# Antibody Fv designs against a DUF4936 domain-containing protein

The target was a DUF4936 domain-containing protein from Pigmentiphaga litoralis.

Target sequence: MSVSSHLYVYYKLADADQAAARLLAFQVLDAGKPWCDRTALQRRPELRDGVSTWMETYENVWDIGALEHAINAAAISSGLSARLASPRHAEIFEDIPVSLDFGSIE

Starting Fv, with the heavy chain (HC) and light chain (LC) each numbered sequentially: VH: EVHLVESGGALVKPGGSLKLSCAASGFDLSKSMQSWVRQTPDKRLEWVATIINNENYTYYPDSVKGQFTISRDNAKNTLYLQMSSLKSEDTAMYYCSIRTRSNDNYWGQGTSVTVSS VL: DVLMTQTPLSLPVSLGDQASISCKSSQSLLSPNGTNYLEWYLQKPGQSPKLLVYKDNNRASGVPDRFSGSGSGTDFTLKISRVEAEDLGTYYCFQHLYPSWAFGGGTKLEIK

This is the structural model for those sequences.
């Protein structure tokens, strides 16, 4: 039995780039939609030295390698990667199950 | 156990239509990724359709795009392939195949489609 | 589309020999998390294909350890350390990183 995995991709961009980057980031999320159950785009509420931190969220991933390949390619082809003030950083989290089904220990 | 049974293969004339079915038992199709793969008489394997997640995310190679449609009925636990405008090069054994998130992979026995005048 | 090139087309062997089958892709199959999206299937006469090895060198359930996969990026090899009669059939590689997904042309393993 597999546990659900989630992918979080975050990066920084200058305040002036946020309006243009929004449309491009949604194209990246769209490329990821086949590979997960939900997508979201979020950001920190405050600027830090004129820089905003954004996060792409991909929930309940079907295949993590296929997802990462698709969104990384879309980030380049859409032009999003060219506007970023940092690399894209990806982190994978798994659910901690409410109930672990290991069968009988007895 | 997991069991996949294809049906609906037939002899059809060029230009005809055909709908294949793949009935699944022993697992829930909504928890897997499903594909149709065909094997032509020269033994080449060719992927022809995949449905991922929900019906909104389907994929086809250019060779059958616009000609084939994959769909799934979760209530009947059944996968379909609608084929239209059939041509002689569509003659093949058609297999359904599933893959779970844990990389379990199951294939049916296949159903034979022959397109001939 | 990703082109999958499989060699040889036919591989005659004696029982007990090692066999090696090559698969090359026109594009890298290495995912960002370091796994290769290349699989190996065996189709025995009269049967549907069955998965042998997936994502680098993970053997499918019930596959004996004489089967191993190696390679990365664009060049891949399936090895059978000691061929048995039950191993006869046609072997296919398959890439599933890029939709459109694609099989290699097949390698028929047969006894001399």
């Amino acid at each position: 039995m597999s546990v659900s995995s989630h992918l979080y991709v975050y990066y920084k961009l200058a305040d002036a780039d946020q309006a243009a980057a929004r449309l491009l980031a949604f194209q990246v999320l769209d490329a990821g939609k086949p590979w997960c159950d939900r997508t979201a785009l979020q950001r920190r509420p405050e600027l830090r030295d004129g820089v905003s931190t954004w996060m792409e969220t991909y929930e309940n991933v079907w295949d993590i390698g296929a997802l990462e390949h698709a969104i990384n390619a879309a980030a380049i082809s859409s032009g999003l990667s060219a506007r970023l003030a940092s690399p894209r950083h990806a982190e994978i989290f798994e659910d901690i199950p409410v109930s672990l089904d290991f069968g009988s220990i007895e | 156990e997991v069991h996949l049974v294809e049906s609906g293969g037939a002899l059809v004339k060029p230009g005809g239509s055909l709908k294949l079915s793949c009935a699944a038992s022993g697992f829930d199709l909504s928890k897997s990724m499903q594909s149709w793969v065909r094997q032509t008489p020269d033994k080449r394997l060719e992927w022809v359709a995949t449905i991922i997640n929900n019906e909104n995310y389907t994929y086809y190679p250019d060779s059958v795009k616009g000609q084939f449609t994959i769909s799934r009925d979760n209530a009947k636990n059944t996968l379909y392939l609608q084929m239209s405008s059939l041509k002689s090069e569509d003659t093949a054994m058609y297999y359904c195949s599933i893959r779970t998130r844990s990389n379990d992979n199951y294939w049916g026995q296949g159903t034979s489609v022959t397109v001939s005048s | 589309d990703v082109l999958m090139t499989q060699t040889p087309l036919s591989l005659p062997v004696s029982l007990g020999d090692q066999a090696s089958i090559s698969c090359k892709s026109s594009q890298s199959l290495l995912s960002p998390n370091g796994t290769n999206y290349l699989e190996w299937y065996l189709q025995k006469p009269g049967q549907s294909p069955k998965l042998l090895v997936y994502k680098d060198n993970n053997r499918a359930s019930g596959v004996p350890d004489r089967f191993s996969g190696s390679g990365s990026g664009t060049d891949f090899t399936l090895k059978i350390s000691r061929v048995e009669a039950e191993d006869l059939g046609t072997y296919y590689c398959f890439q599933h990183l890029y939709p459109s997904w694609a099989f290699g042309g097949g390698t028929k393993l047969e006894i001399k």

All structures and binding effects described here were computed, not measured.

## LC Tyr37 to Leu and LC Leu97 to His

In the starting design, which served as the first reference, LC Tyr37 (CDR-L1) lay against target Asp63 and Gly65, hydrogen bonding to Asp63 and the Gly65 backbone. LC Leu97 (CDR-L3) touched target His69.

The pair was predicted to be deleterious, and the mutant had no reliable pose. Leucine cannot make the tyrosine's side-chain hydrogen bonds, though either swap could have been responsible.

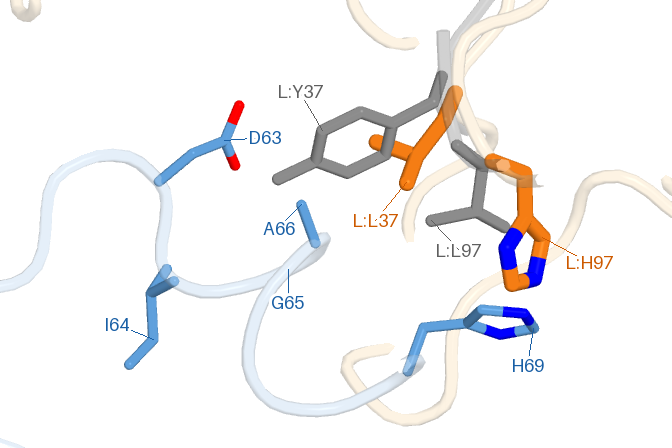
LC Tyr37 to Leu and Leu97 to His overlaid on the reference pose near target Asp63, Gly65 and His69, with old side chains gray, new ones orange and target residues blue. Throughout, dashed lines are the polar contacts of just the one model drawn; the text counts only contacts that most of the models share.

## LC Asn33 to Ser and LC Asp56 to Asn

LC Asn33 (CDR-L1) only grazed target Ile64, Gly65 and Glu68. LC Asp56 (CDR-L2) had no stable contact.

Together the swaps were predicted to be strongly beneficial, and this mutant became the reference. The pose shifted: LC Ser33 hydrogen bonded to target Glu68 through both backbone and side chain and nestled against Ala90 and Ile92, while LC Asn56 stayed off the target. HC Met33 reached target Asp63 and HC Arg101 reached target Asn60, but HC Asn53 lost its bond to the target's Cys36 backbone. The smaller serine probably let the loop sit closer, although removing the aspartate's charge may also have helped.

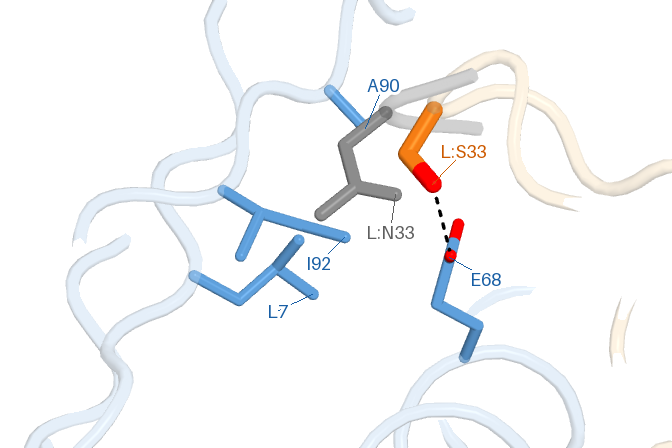
LC Asn33 to Ser near target Glu68, Ala90 and Ile92, with the previous binder overlaid on the new pose.

## LC Ser31 to Gly and LC Ser61 to Gly

LC Ser31 (CDR-L1) touched and hydrogen bonded to target Glu68, whereas LC Ser61 (CDR-L2) had no lasting contact.

A strongly deleterious effect was predicted, with no dependable pose. Losing the hydroxyl beside Glu68 was the likelier cause, though either glycine could have loosened its loop.

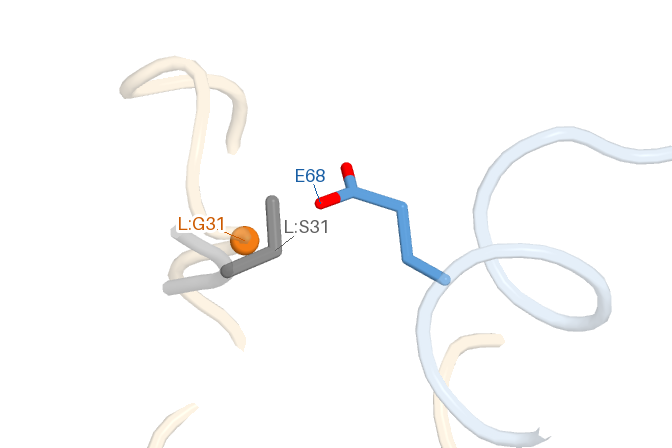
LC Ser31 to Gly overlaid on the reference pose beside target Glu68.

## HC Tyr59 to Ile and LC Leu97 to Gly

HC Tyr59 (CDR-H2) rested on target Trp35, and LC Leu97 covered target Gly65 and His69.

This mutant was predicted to be highly deleterious. HC Ile59 still met Trp35, but LC Gly97 hardly reached its partners. HC Met33 also lost target Asp63, and HC Arg101 lost its bond to target Asn60. Removing the leucine side chain plausibly left a gap over the helix.

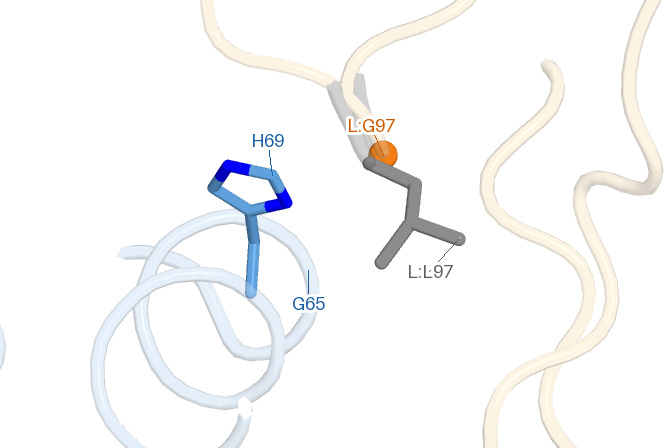
LC Leu97 to Gly beside target Gly65 and His69.

## HC Ile52 to Asn

HC Ile52 (CDR-H2) sat against target Pro34, Trp35 and Trp62.

On its own, the swap was predicted to be strongly deleterious, and no convincing pose emerged. A polar amide was probably a poor substitute for a branched hydrocarbon among these largely nonpolar rings.

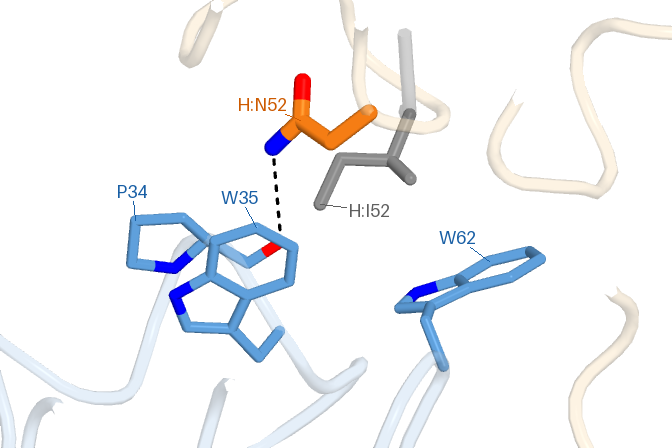
HC Ile52 to Asn among target Pro34, Trp35 and Trp62.

## LC Ser33 to Lys and LC Pro99 to Gly

LC Ser33 bonded to target Glu68 and touched Ala90 and Ile92. LC Pro99 (CDR-L3) leaned on target His69.

The prediction was strongly deleterious, and the mutant could not be placed with confidence. Lysine may have been too long for the serine's niche despite the nearby acid, and glycine may have made CDR-L3 more flexible.

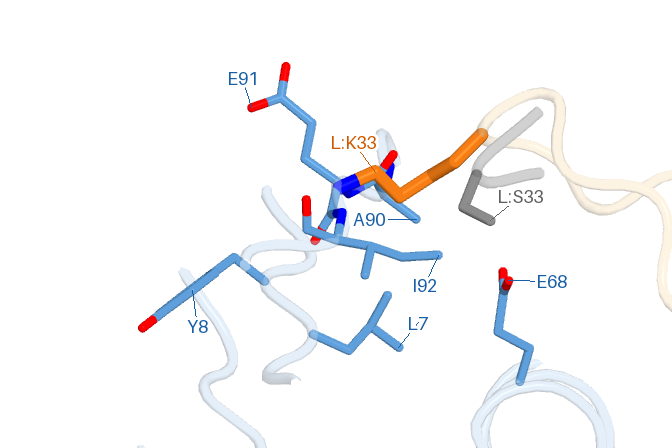
LC Ser33 to Lys overlaid on the reference pose near target Glu68, Ala90 and Ile92.

## HC Tyr59 to Lys and LC Ser31 to Tyr

HC Tyr59 contacted target Trp35, and LC Ser31 hydrogen bonded to target Glu68.

These swaps were predicted to be very deleterious and gave no trustworthy pose. A tyrosine could have crowded Glu68, and lysine offered Trp35 no ring to lie against, but the two effects were not separated.

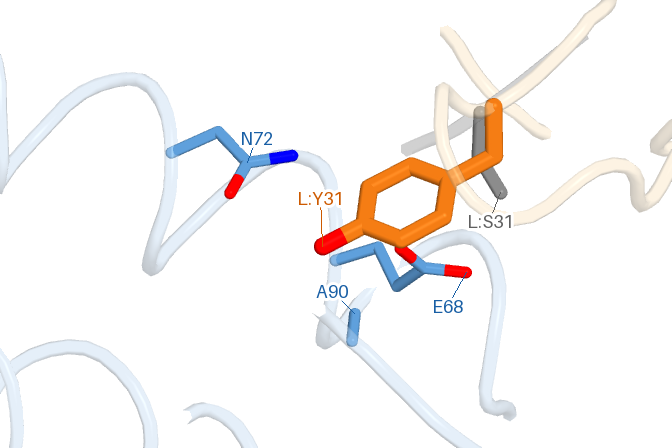
LC Ser31 to Tyr overlaid on the reference pose near target Glu68, Asn72 and Ala90.

## HC Arg101 to Met

HC Arg101 (CDR-H3) formed a salt bridge with target Asp37, bonded to the Asn60 backbone and lay along Asn60, Val61 and Trp62.

The swap was predicted to be neutral, so the reference was kept. HC Met101 made neither polar bond but touched target Ser4, Asn60 and Trp62. A long side chain covering this surface apparently served about as well without the charge.

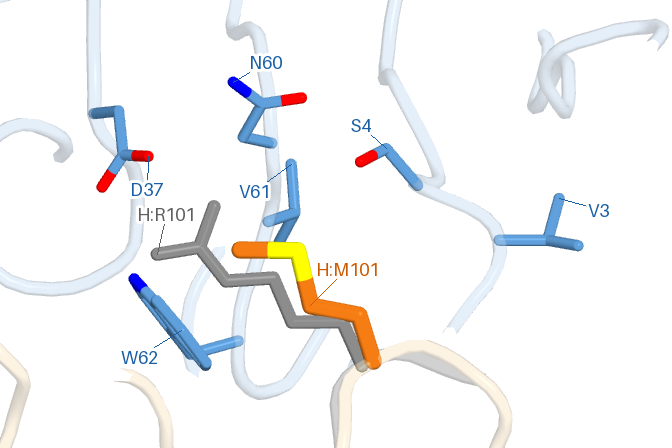
HC Arg101 to Met near target Ser4, Asp37, Asn60 and Trp62.

## HC Tyr59 to His and LC His96 to Pro

HC Tyr59 lay on target Trp35, while LC His96 (CDR-L3) hydrogen bonded to target Asp63.

The combination came out as strongly deleterious in the prediction, without a reliable pose. Proline cannot donate that hydrogen bond and may have distorted the loop. The smaller, more polar ring of HC His59 could also have contributed.

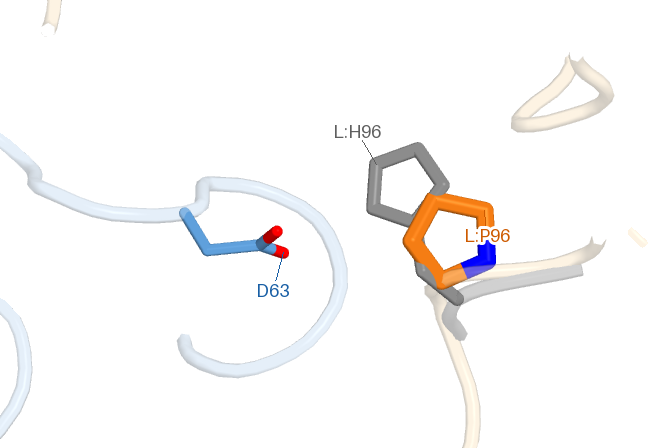
LC His96 to Pro overlaid on the reference pose beside target Asp63.

## HC Tyr57 to Trp and LC His96 to Tyr

HC Tyr57 (CDR-H2) rested against target Pro34, and LC His96 made its bond to target Asp63.

A large deleterious effect was predicted, and the pose was uncertain. Both swaps enlarged a ring, so crowding at either site was a possible cause.

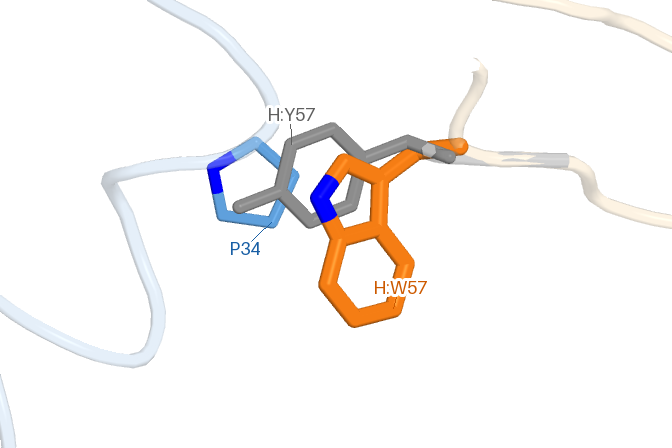
HC Tyr57 to Trp overlaid on the reference pose beside target Pro34.

## LC Leu97 to Gly

LC Leu97, which covered target Gly65 and His69, was swapped alone here.

The mutant was predicted to be strongly deleterious. LC Gly97 only brushed the helix, and HC Arg101 lost its bond to target Asn60 and its contact with Val61. Side-chain bulk therefore seemed important here. This swap was enough to account for the earlier result with HC Ile59, leaving the isoleucine's own effect unknown.

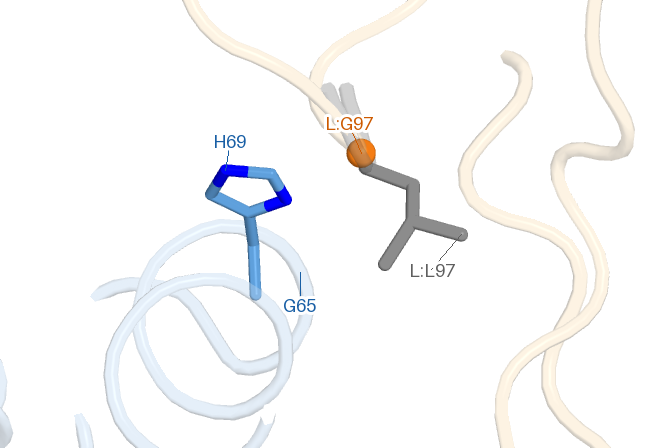
LC Leu97 to Gly facing target Gly65 and His69.

## HC Asn54 to Lys and LC Leu97 to Phe

HC Asn54 (CDR-H2) had no consistent target contact, and LC Leu97 touched target Gly65 and His69.

The pair was predicted to be beneficial, and both swaps entered the reference. LC Phe97 kept those contacts and added target Glu68, while HC Lys54 found no steady partner in this model. A broad ring probably suited the flat patch left by Gly65's lack of a side chain. The lysine's charge might also have helped near target Asp37, and neither swap was tested alone.

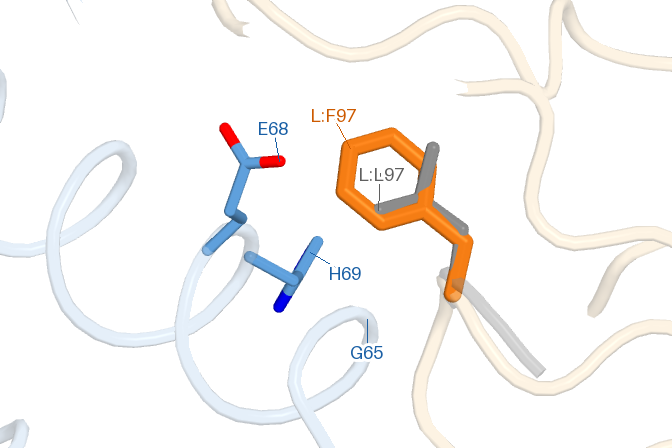
LC Leu97 to Phe against target Gly65, Glu68 and His69.

## LC Pro32 to His and LC Phe97 to Tyr

LC Pro32 (CDR-L1) touched target Asn72, and LC Phe97 spanned target Gly65, Glu68 and His69.

The predicted effect was neutral, and neither swap was carried forward. Both new residues kept the same partners, although LC Ser31 packed less closely with Glu68. The added hydroxyl made no new bond, suggesting that the ring was the useful part at LC position 97.

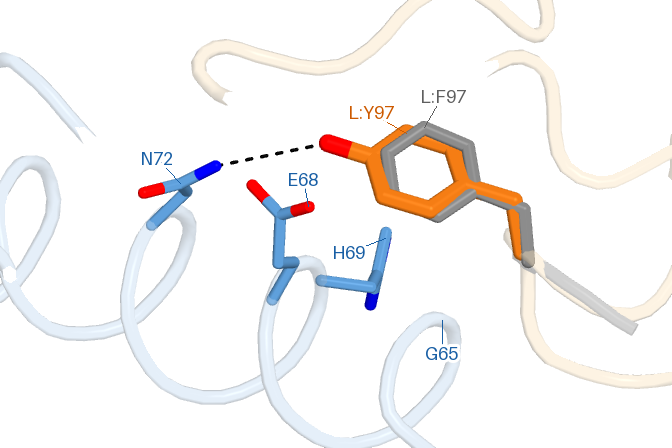
LC Phe97 to Tyr near target Gly65, Glu68, His69 and Asn72.

## HC Asn53 to Phe and HC Arg101 to Asp

HC Asn53 (CDR-H2) touched target Trp62. HC Arg101 paired with target Asp37, bonded to the Asn60 backbone and lay on Trp62.

This mutant was predicted to be severely deleterious and had no credible pose. Unlike the tolerated methionine, aspartate is short and could have been repelled by Asp37. The bulky phenylalanine may also have clashed with Trp62.

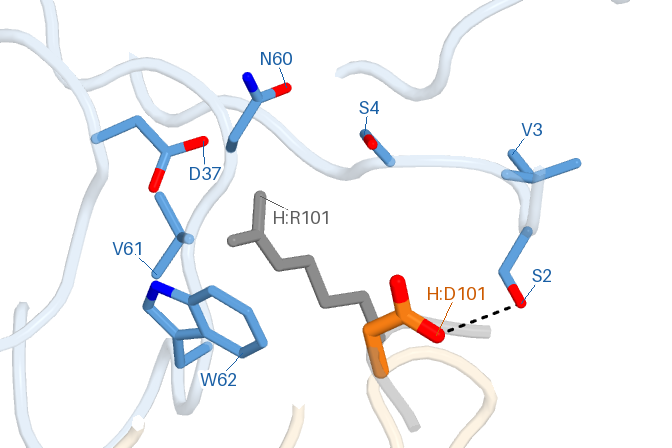
HC Arg101 to Asp near target Asp37, Asn60 and Trp62.

## LC Lys55 to Ser

LC Lys55 (CDR-L2) had formed a salt bridge with target Asp63 in the starting design, but in the shifted pose it merely skimmed target Ile64 and Ile92.

The swap was predicted to be beneficial, and the mutant became the reference. LC Ser55 made no stable contact, so the contacts did not explain the gain. Removing an unpaired charge from beside the isoleucines was one possibility.

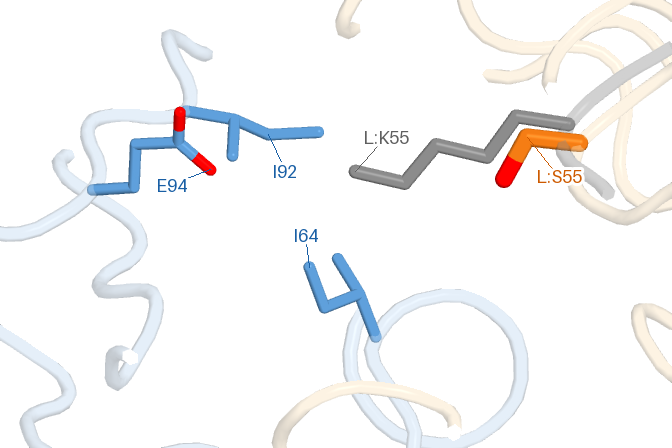
LC Lys55 to Ser near target Ile64, Ile92 and Glu94.

## HC Ile52 to Asn in the updated reference

In this background, HC Ile52 lay against target Trp35 and Trp62.

The swap was again predicted to be strongly deleterious. HC Asn52 hydrogen bonded to the target's Pro34 backbone but no longer packed against the tryptophans. HC Met33 and HC Tyr57 picked up Trp35, while HC Tyr59 lost it and HC Arg101 lost target Asn60. The new bond apparently could not replace the hydrophobic contact.

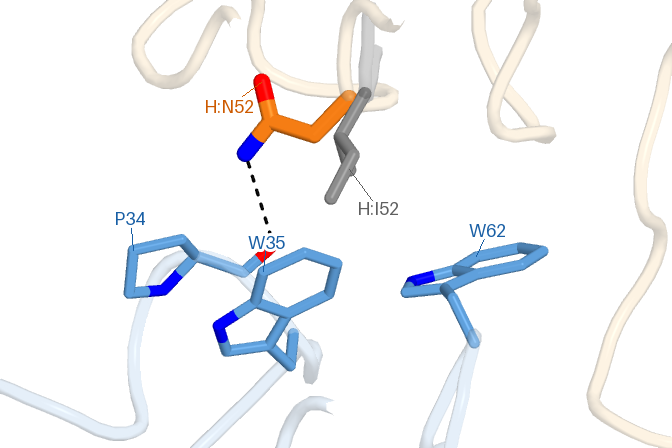
HC Ile52 to Asn beside target Pro34, Trp35 and Trp62.

## What the predictions favored

The best design carried HC Asn54 to Lys, LC Asn33 to Ser, LC Lys55 to Ser, LC Asp56 to Asn and LC Leu97 to Phe. These swaps were predicted to be strongly beneficial relative to the start. The interface was modelled with confidence, and in it HC Lys54 reached the backbone of target Asp37.

Final sequence: VH: EVHLVESGGALVKPGGSLKLSCAASGFDLSKSMQSWVRQTPDKRLEWVATIINKENYTYYPDSVKGQFTISRDNAKNTLYLQMSSLKSEDTAMYYCSIRTRSNDNYWGQGTSVTVSS VL: DVLMTQTPLSLPVSLGDQASISCKSSQSLLSPSGTNYLEWYLQKPGQSPKLLVYSNNNRASGVPDRFSGSGSGTDFTLKISRVEAEDLGTYYCFQHFYPSWAFGGGTKLEIK

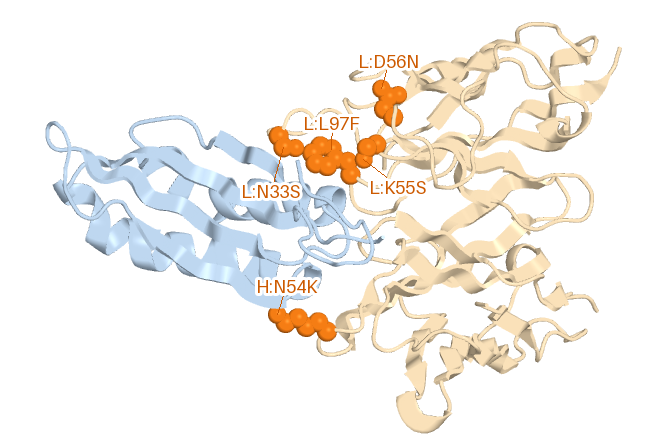
The whole final complex, with the target pale blue, the binder pale orange and side chains that differ from the start as orange spheres.

The predictions favored hydrophobic cover for target Pro34, Trp35 and Trp62, centered on HC Ile52 and supported by HC Tyr57, HC Tyr59 and LC Trp101. At HC position 101, a long side chain was suitable, whether arginine or methionine.

Along the target helix, they favored an aromatic ring at LC position 97 over Gly65 and His69, with LC Tyr98 and LC Pro99 alongside. Target Glu68 was met by small hydroxyl side chains at LC positions 31 and 33 and by LC Tyr37, while target Asp63 was paired with LC His96. Serine was preferred to lysine at LC position 55.

The clearest things to avoid were asparagine at HC position 52 and glycine at LC position 97. Enlarging the CDR-L1 serines, removing the hydrogen-bond donors for target Asp63 and Glu68, and placing an acid near target Asp37 also looked unfavorable, though that evidence came only from paired swaps.